Client: The target is a DUF2487 domain-containing protein from Bacillales: MKWVSADIEMYMKAREYVDTVIVPLIPITFKGDMIPTVEMGEFISILASELEREYKGRLIVLPAFTYLREEEPSTLINRVNLWNNNLLQDGIKNVVLLTSDSDWKLNEKDVQATLLWVPSISFKDLDKKYIEQMVKSQMKSIHSLVINLWKKES

The starting design is a 68-residue minibinder: GRIAADYSDEERQEVYNELYELIKKRHPKADKEVLEFLAQAYLQRFLDYADEGGTGSPEEMMDEYFPQ

Structure prediction before any mutation:
Amino acid sequence: MKWVSADIEMYMKAREYVDTVIVPLIPITFKGDMIPTVEMGEFISILASELEREYKGRLIVLPAFTYLREEEPSTLINRVNLWNNNLLQDGIKNVVLLTSDSDWKLNEKDVQATLLWVPSISFKDLDKKYIEQMVKSQMKSIHSLVINLWKKES
Amino acid sequence: GRIAADYSDEERQEVYNELYELIKKRHPKADKEVLEFLAQAYLQRFLDYADEGGTGSPEEMMDEYFPQ
């Protein structure tokens, strides 16, 4: 499901079954790593869209959590933990943060939500077919992680 | 195996009906609108699963992609 009013009308009736929230984490910088940072966000947006399509009946993808890469890690961690705690109190069973930024992976021990980290890829000089293969490959790894998350609840 | 284009409208309806009953069995208290939403979502996942080289039944696909 997507964060649009038509989907939310059904979500309000289907909350018991759509129990997982995906929060895409999209970095922004105006410093020297701008192109790789933009490519991370583009890749995460593609993967989030594929997750929504493949698991529409069980998960909802939120609008991106955007952040400056230069923000204090503790500030970012406190904010995502606030989101996690509030969403769980509202009846969400799983909060999943989707990112390619290794800084989240390095601080994973302080993150209370499930962190789904995928390695970043460069889109430079890649044809569309190769990008589609890379997305399919990452979706297989994501599939295993998400299924294990849901099986742990049983 | 079969791809999504190989499924006629009648065969798609049969898969939808099978998924609907499986979902209803899992969620006997769900209202009709929710069951229809889930069955349609699971039908689309089944057709994509077939296009991706999946050969399982609708129930096997449902157990893999939407475990209890």

Where do they meet?

Consultant: The binder's second helix lies against the target's Met1, Met10, Lys13, Tyr17 and the stretch from Arg53 to Gly57. Its third helix and tail reach the target's Tyr55, Arg58 and the helix bearing His143, Ile147 and Trp150. Nothing here is measured: every structure and effect on binding is a prediction.

Client: What is the expected outcome of a trial with F37Q, L38E, D48E and E52N?

Consultant: Probably much weaker binding, with no reliable placement of the binder. Its Phe37 originally rests against the target's Met1, Met10, Lys56 and Gly57, and Leu38 against Tyr17 and Gly57. Making both polar may disrupt that packing, though four mutations share the blame.

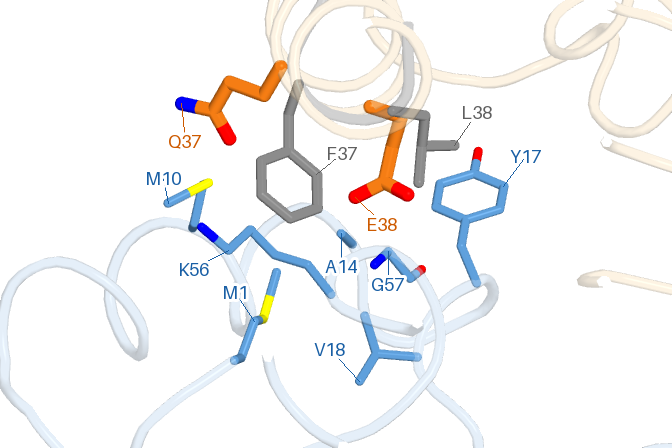
F37Q and L38E near the target's Met1, Met10, Tyr17 and Gly57, with old side chains gray, new ones orange and target residues blue. Dashes in these pictures mark polar contacts in a single prediction; the description keeps to bonds found in a majority of the models.

Client: Tell me whether A30L, V34W, E64K and Q68E affect binding.

Consultant: They seem to: binding weakens sharply, and the complex becomes uncertain. The binder's small Ala30 and Val34 both sit against the target's Tyr17, so bulkier replacements may not fit. Positions 64 and 68 only graze the target beforehand.

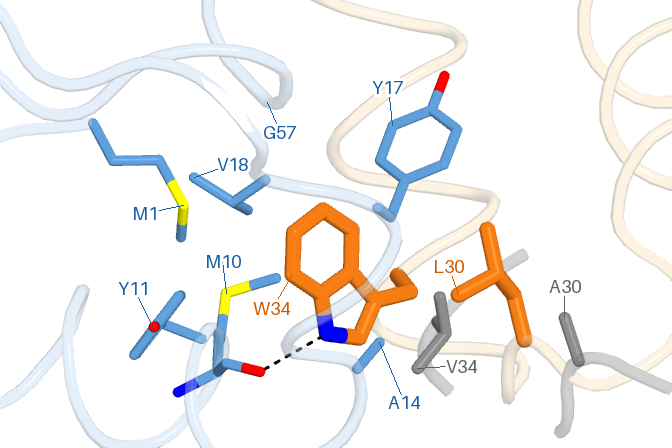
V34W and A30L near the target's Ala14, Tyr17 and Val18.

Client: Rate E33D with F37L.

Consultant: Harmful, most likely. The binder's Asp33 keeps the salt bridge to the target's Lys13. Leu37 still touches the target's methionines but loses Lys56 and Gly57, suggesting the ring is needed to span that patch.

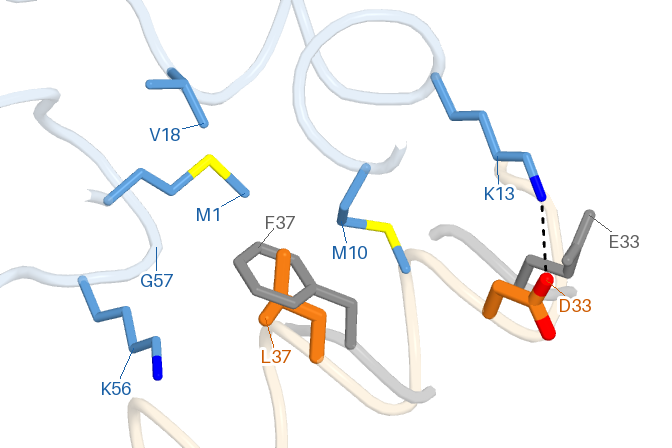
F37L and E33D near the target's Met1, Met10, Lys13, Lys56 and Gly57.

Client: Would L38A with E52A hurt?

Consultant: Yes, it's predicted to. Ala38 loses leucine's contacts with the target's Tyr17 and Gly57. Ala52 removes a negative charge near the target's Glu54, but any relief apparently fails to compensate.

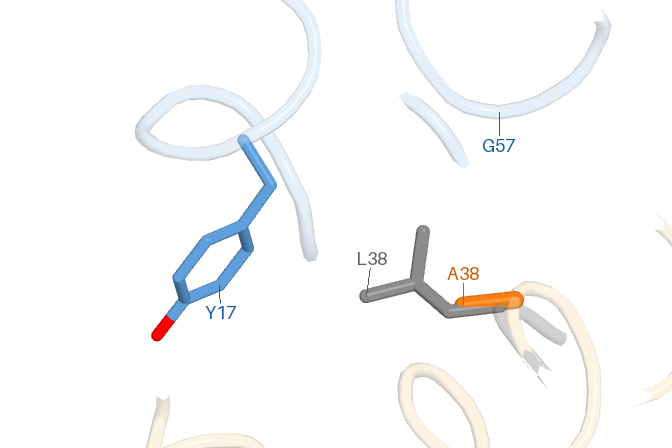
L38A near the target's Tyr17 and Gly57.

Client: What should I expect from I23A, R26Q, L38E and F66W?

Consultant: Probably improved binding, so this becomes the working design. Trp66, in the binder's tail, lays a larger ring against the same target residues, Tyr55, Gly57 and Arg58, and the binder's Arg45 now also meets Tyr55. Glu38 merely brushes the target's Tyr17, while positions 23 and 26 make no lasting contact. The contacts don't single out a cause.

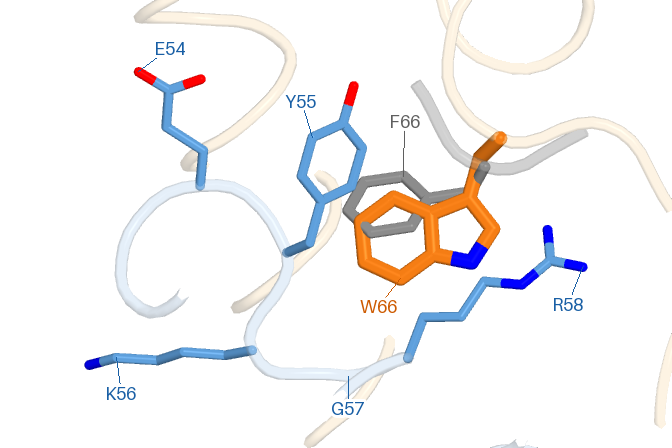
F66W near the target's Tyr55, Gly57 and Arg58.

Client: Do F37S and A41D affect binding?

Consultant: They seem to: it weakens greatly, leaving no dependable binding position. Serine removes the ring at 37, while aspartate puts a charge one helical turn away, where alanine skims the target's Lys56 and Gly57. Either could be costly.

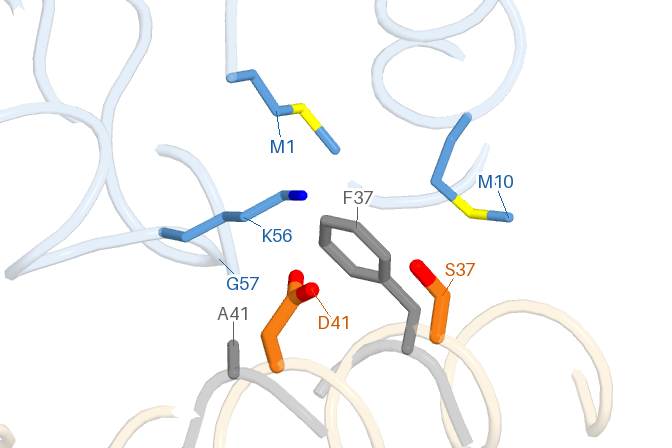
F37S and A41D near the target's Met1, Met10, Lys56 and Gly57.

Client: Rate E33Y, F37A, R45T and E64R.

Consultant: Very harmful, most likely, with no trustworthy complex. Besides the ring at 37, the binder gives up the charges that pair its Glu33 with the target's Lys13 and its Arg45 with the target's Glu54.

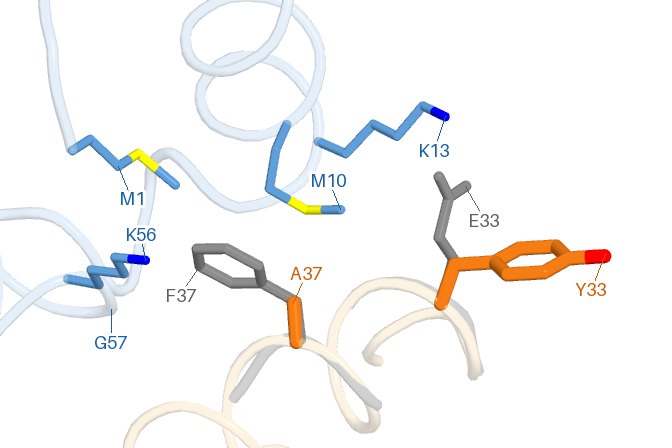
F37A and E33Y, overlaid on the earlier pose, near the target's Met1, Met10 and Lys13.

Client: Would F37L, E38D, A41L and Q44G hurt?

Consultant: Yes, badly, by the prediction, which cannot place the binder confidently. Beyond shrinking position 37, leucine at 41 may crowd the target's Lys56 and Gly57, and glycine could loosen the binder's helix.

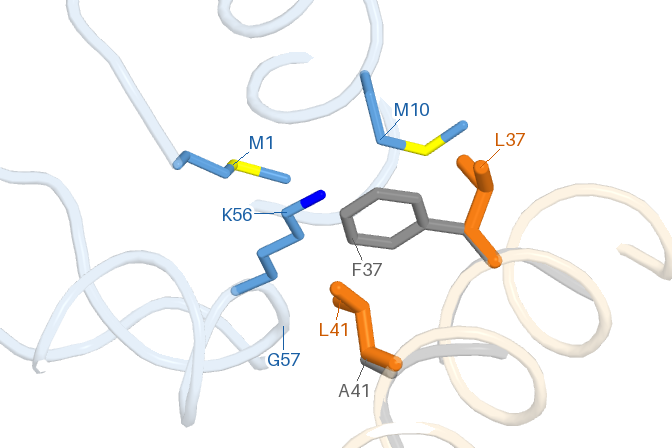
F37L and A41L, overlaid on the earlier pose, near the target's Met10, Lys56 and Gly57.

Client: What is the likely outcome of R45H with D48P?

Consultant: Probably diminished binding. His45 stays against the target's Tyr55 but trades the salt bridge with Glu54 for a hydrogen bond to its backbone. Pro48 loses the salt bridge to the target's Arg53 and may also strain the binder's helix.

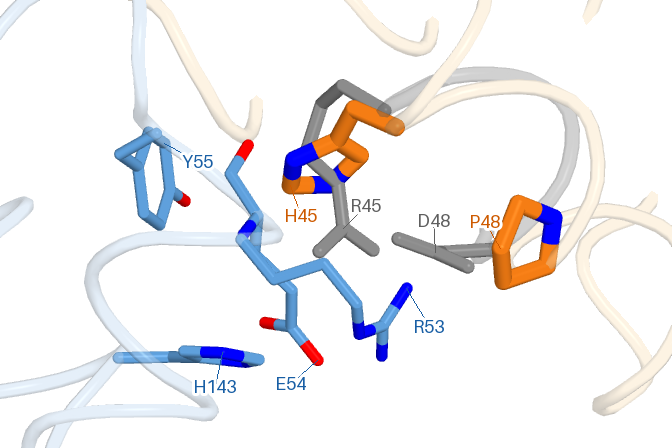
R45H and D48P near the target's Arg53, Glu54 and Tyr55.

Client: Tell me whether A50L with W66F affects binding.

Consultant: It doesn't appear to, and the working design stays. Position 50 has no stable contact either way. Phe66 loses the target's Gly57 but keeps Tyr55 and Arg58, so either ring seems serviceable here.

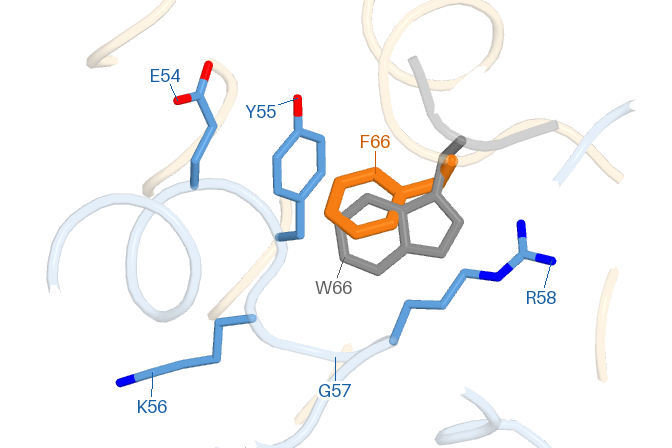
W66F near the target's Tyr55, Gly57 and Arg58.

Client: Rate Q44D with Y65L.

Consultant: Beneficial, most likely, and both carry forward. At 65, in the binder's third helix, packing against the target's Ile147 gives way to a backbone hydrogen bond with Tyr55. Perhaps the smaller leucine lets the helix settle closer. Position 44 goes from grazing the target's Arg53 to grazing Lys56, and could contribute too.

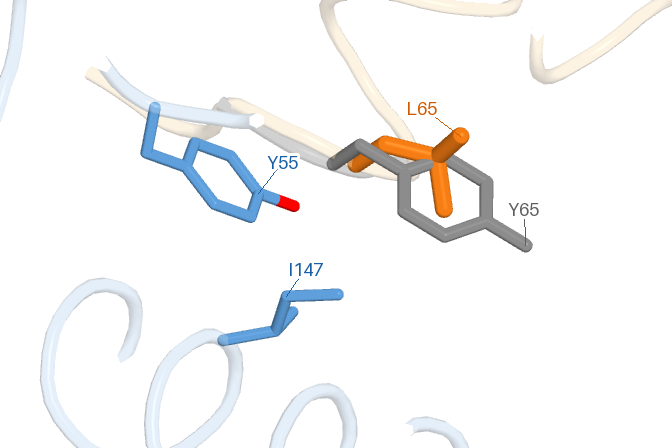
Y65L near the target's Tyr55 and Ile147.

Client: Would F37I with A41I hurt?

Consultant: Yes, it's predicted to hurt severely, and the binder's placement becomes unreliable. Isoleucine is hydrophobic, but its branched shape may neither replace a flat ring against the target's methionines nor fit alanine's space beside Gly57.

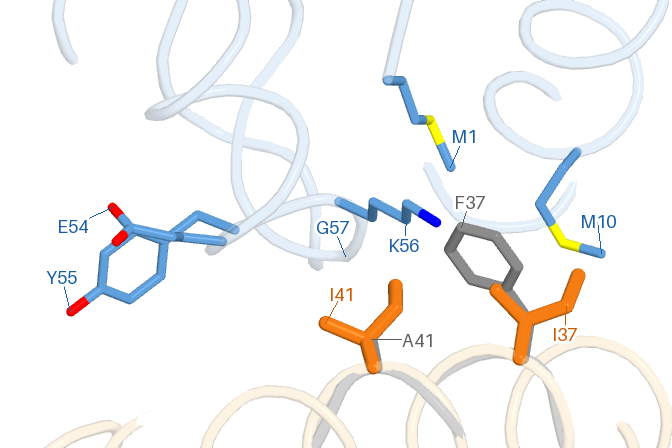
F37I and A41I, overlaid on the earlier pose, near the target's Met1, Met10, Lys56 and Gly57.

Client: What do you expect from E38S with R45Q?

Consultant: Probably greatly diminished binding. Ser38 loses even the light touch on the target's Tyr17. Gln45 still lies against the target's Glu54 but has no positive charge to offer it, which may matter. A new salt bridge from the binder's Asp44 to the target's Lys56 doesn't rescue the design.

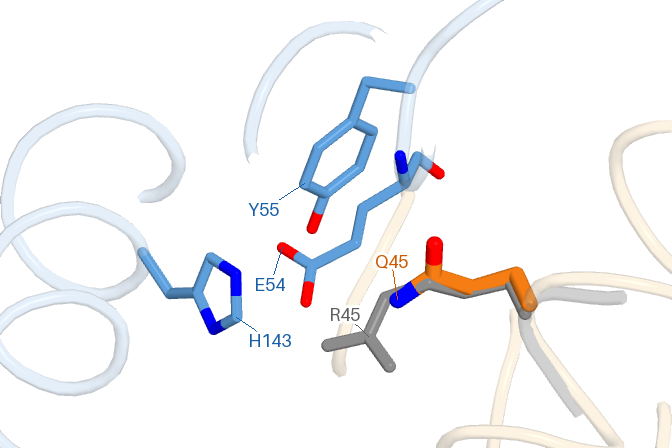
R45Q near the target's Glu54, Tyr55 and His143.

Client: Do H27Y, E38D, E52Q and E64Q affect binding?

Consultant: They seem to: it weakens sharply, with no convincing complex. The binder's His27, in a loop, and Glu38 both border the target's Tyr17. A larger ring and a shorter acid might disturb that fit, but the cause is unresolved.

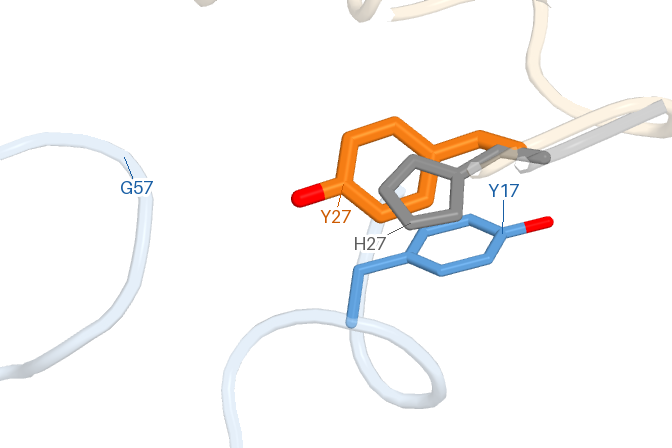
H27Y near the target's Tyr17 and Gly57.

Client: Rate D31S with E38L.

Consultant: Beneficial, most likely, giving a new working design. The restored Leu38 sits properly against the target's Tyr17, whose ring plausibly prefers a nonpolar neighbour to glutamate. Ser31, in a binder loop, has no steady contact, though an indirect effect is possible.

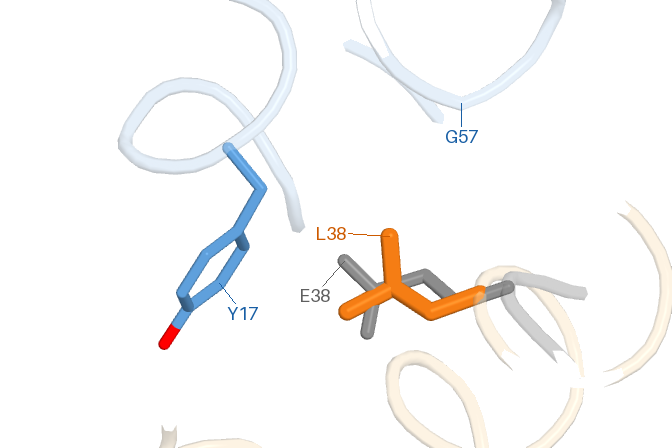
E38L near the target's Tyr17 and Gly57.

Client: Would E33Q with A41I hurt?

Consultant: Yes, it's predicted to hurt a great deal. Gln33 loses the salt bridge to the target's Lys13. Ile41 gains contact with the target's Met10 and Lys56, but the binder shifts and its Phe37 leaves Met1 and Gly57. The added bulk may displace better packing.

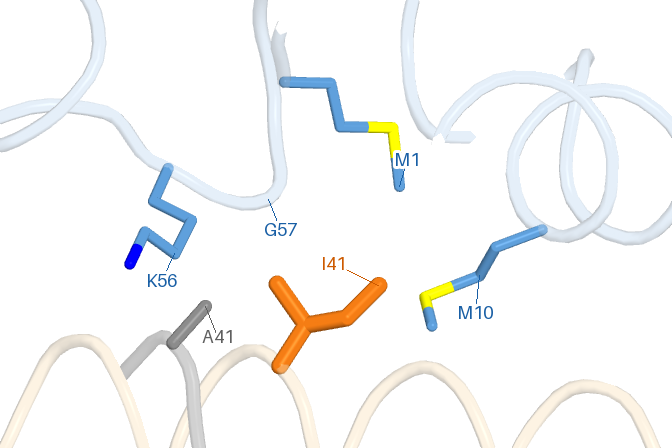
A41I near the target's Met1, Met10, Lys56 and Gly57.

Client: What is the expected outcome of Y42K, D48E, L65Y and W66F?

Consultant: Probably much weaker binding. Position 42 stays out of contact, and Glu48 keeps the bridge to the target's Arg53 but presses against the like-charged Glu54. Tyr65 loses the target's Ile147 and the backbone bond to Tyr55, packing instead against Tyr55 and His143. Phe66 loses the target's Gly57, and the binder's Arg45 lets go of Tyr55. A looser hold around Tyr55 may be responsible.

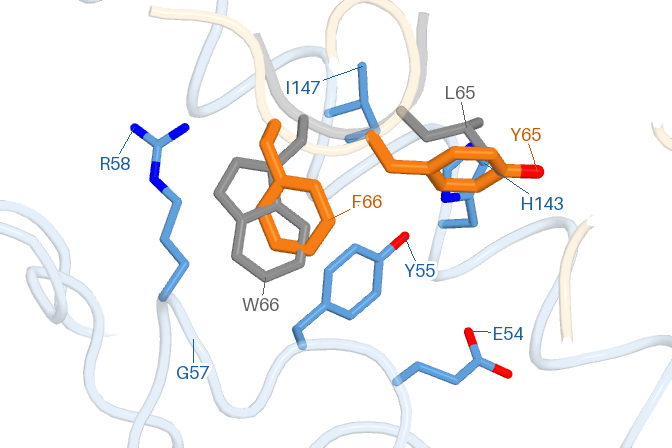
W66F and L65Y near the target's Tyr55, Gly57, Arg58, His143 and Ile147.

Client: Which design comes out best overall?

Consultant: The one carrying I23A, R26Q, D31S, Q44D, Y65L and F66W, with Leu38 restored. It is predicted to bind far better than the start, with a confidently modelled interface.

Its sequence is: GRIAADYSDEERQEVYNELYELAKKQHPKASKEVLEFLAQAYLDRFLDYADEGGTGSPEEMMDELWPQ

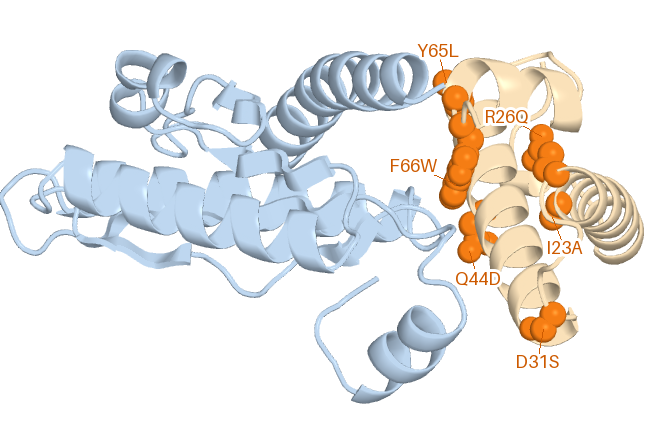
The final complex, target pale blue and binder pale orange, with side chains that differ from the start as orange spheres.

Client: What does this target want from a binder?

Consultant: Every trial combines mutations, so individual roles are inferred. The predictions favor Phe37 against the target's Met1, Met10 and Gly57, with a small Ala41 beside it. They favor surrounding the target's Tyr17 with the binder's His27, Ala30, Val34 and Leu38. They also favor complementary charges: the binder's Glu33 by the target's Lys13, Arg45 by Glu54 and Tyr55, and Asp48 by Arg53.

Toward the binder's tail, they favor Leu65 and an aromatic at 66 around the target's Tyr55, with Pro67 hydrogen-bonding through the backbone to Arg58 and resting against Ile147, Trp150 and Lys151. They argue against replacing the ring at 37, enlarging 30, 34 or 41, shortening 38, or giving up those charge pairs.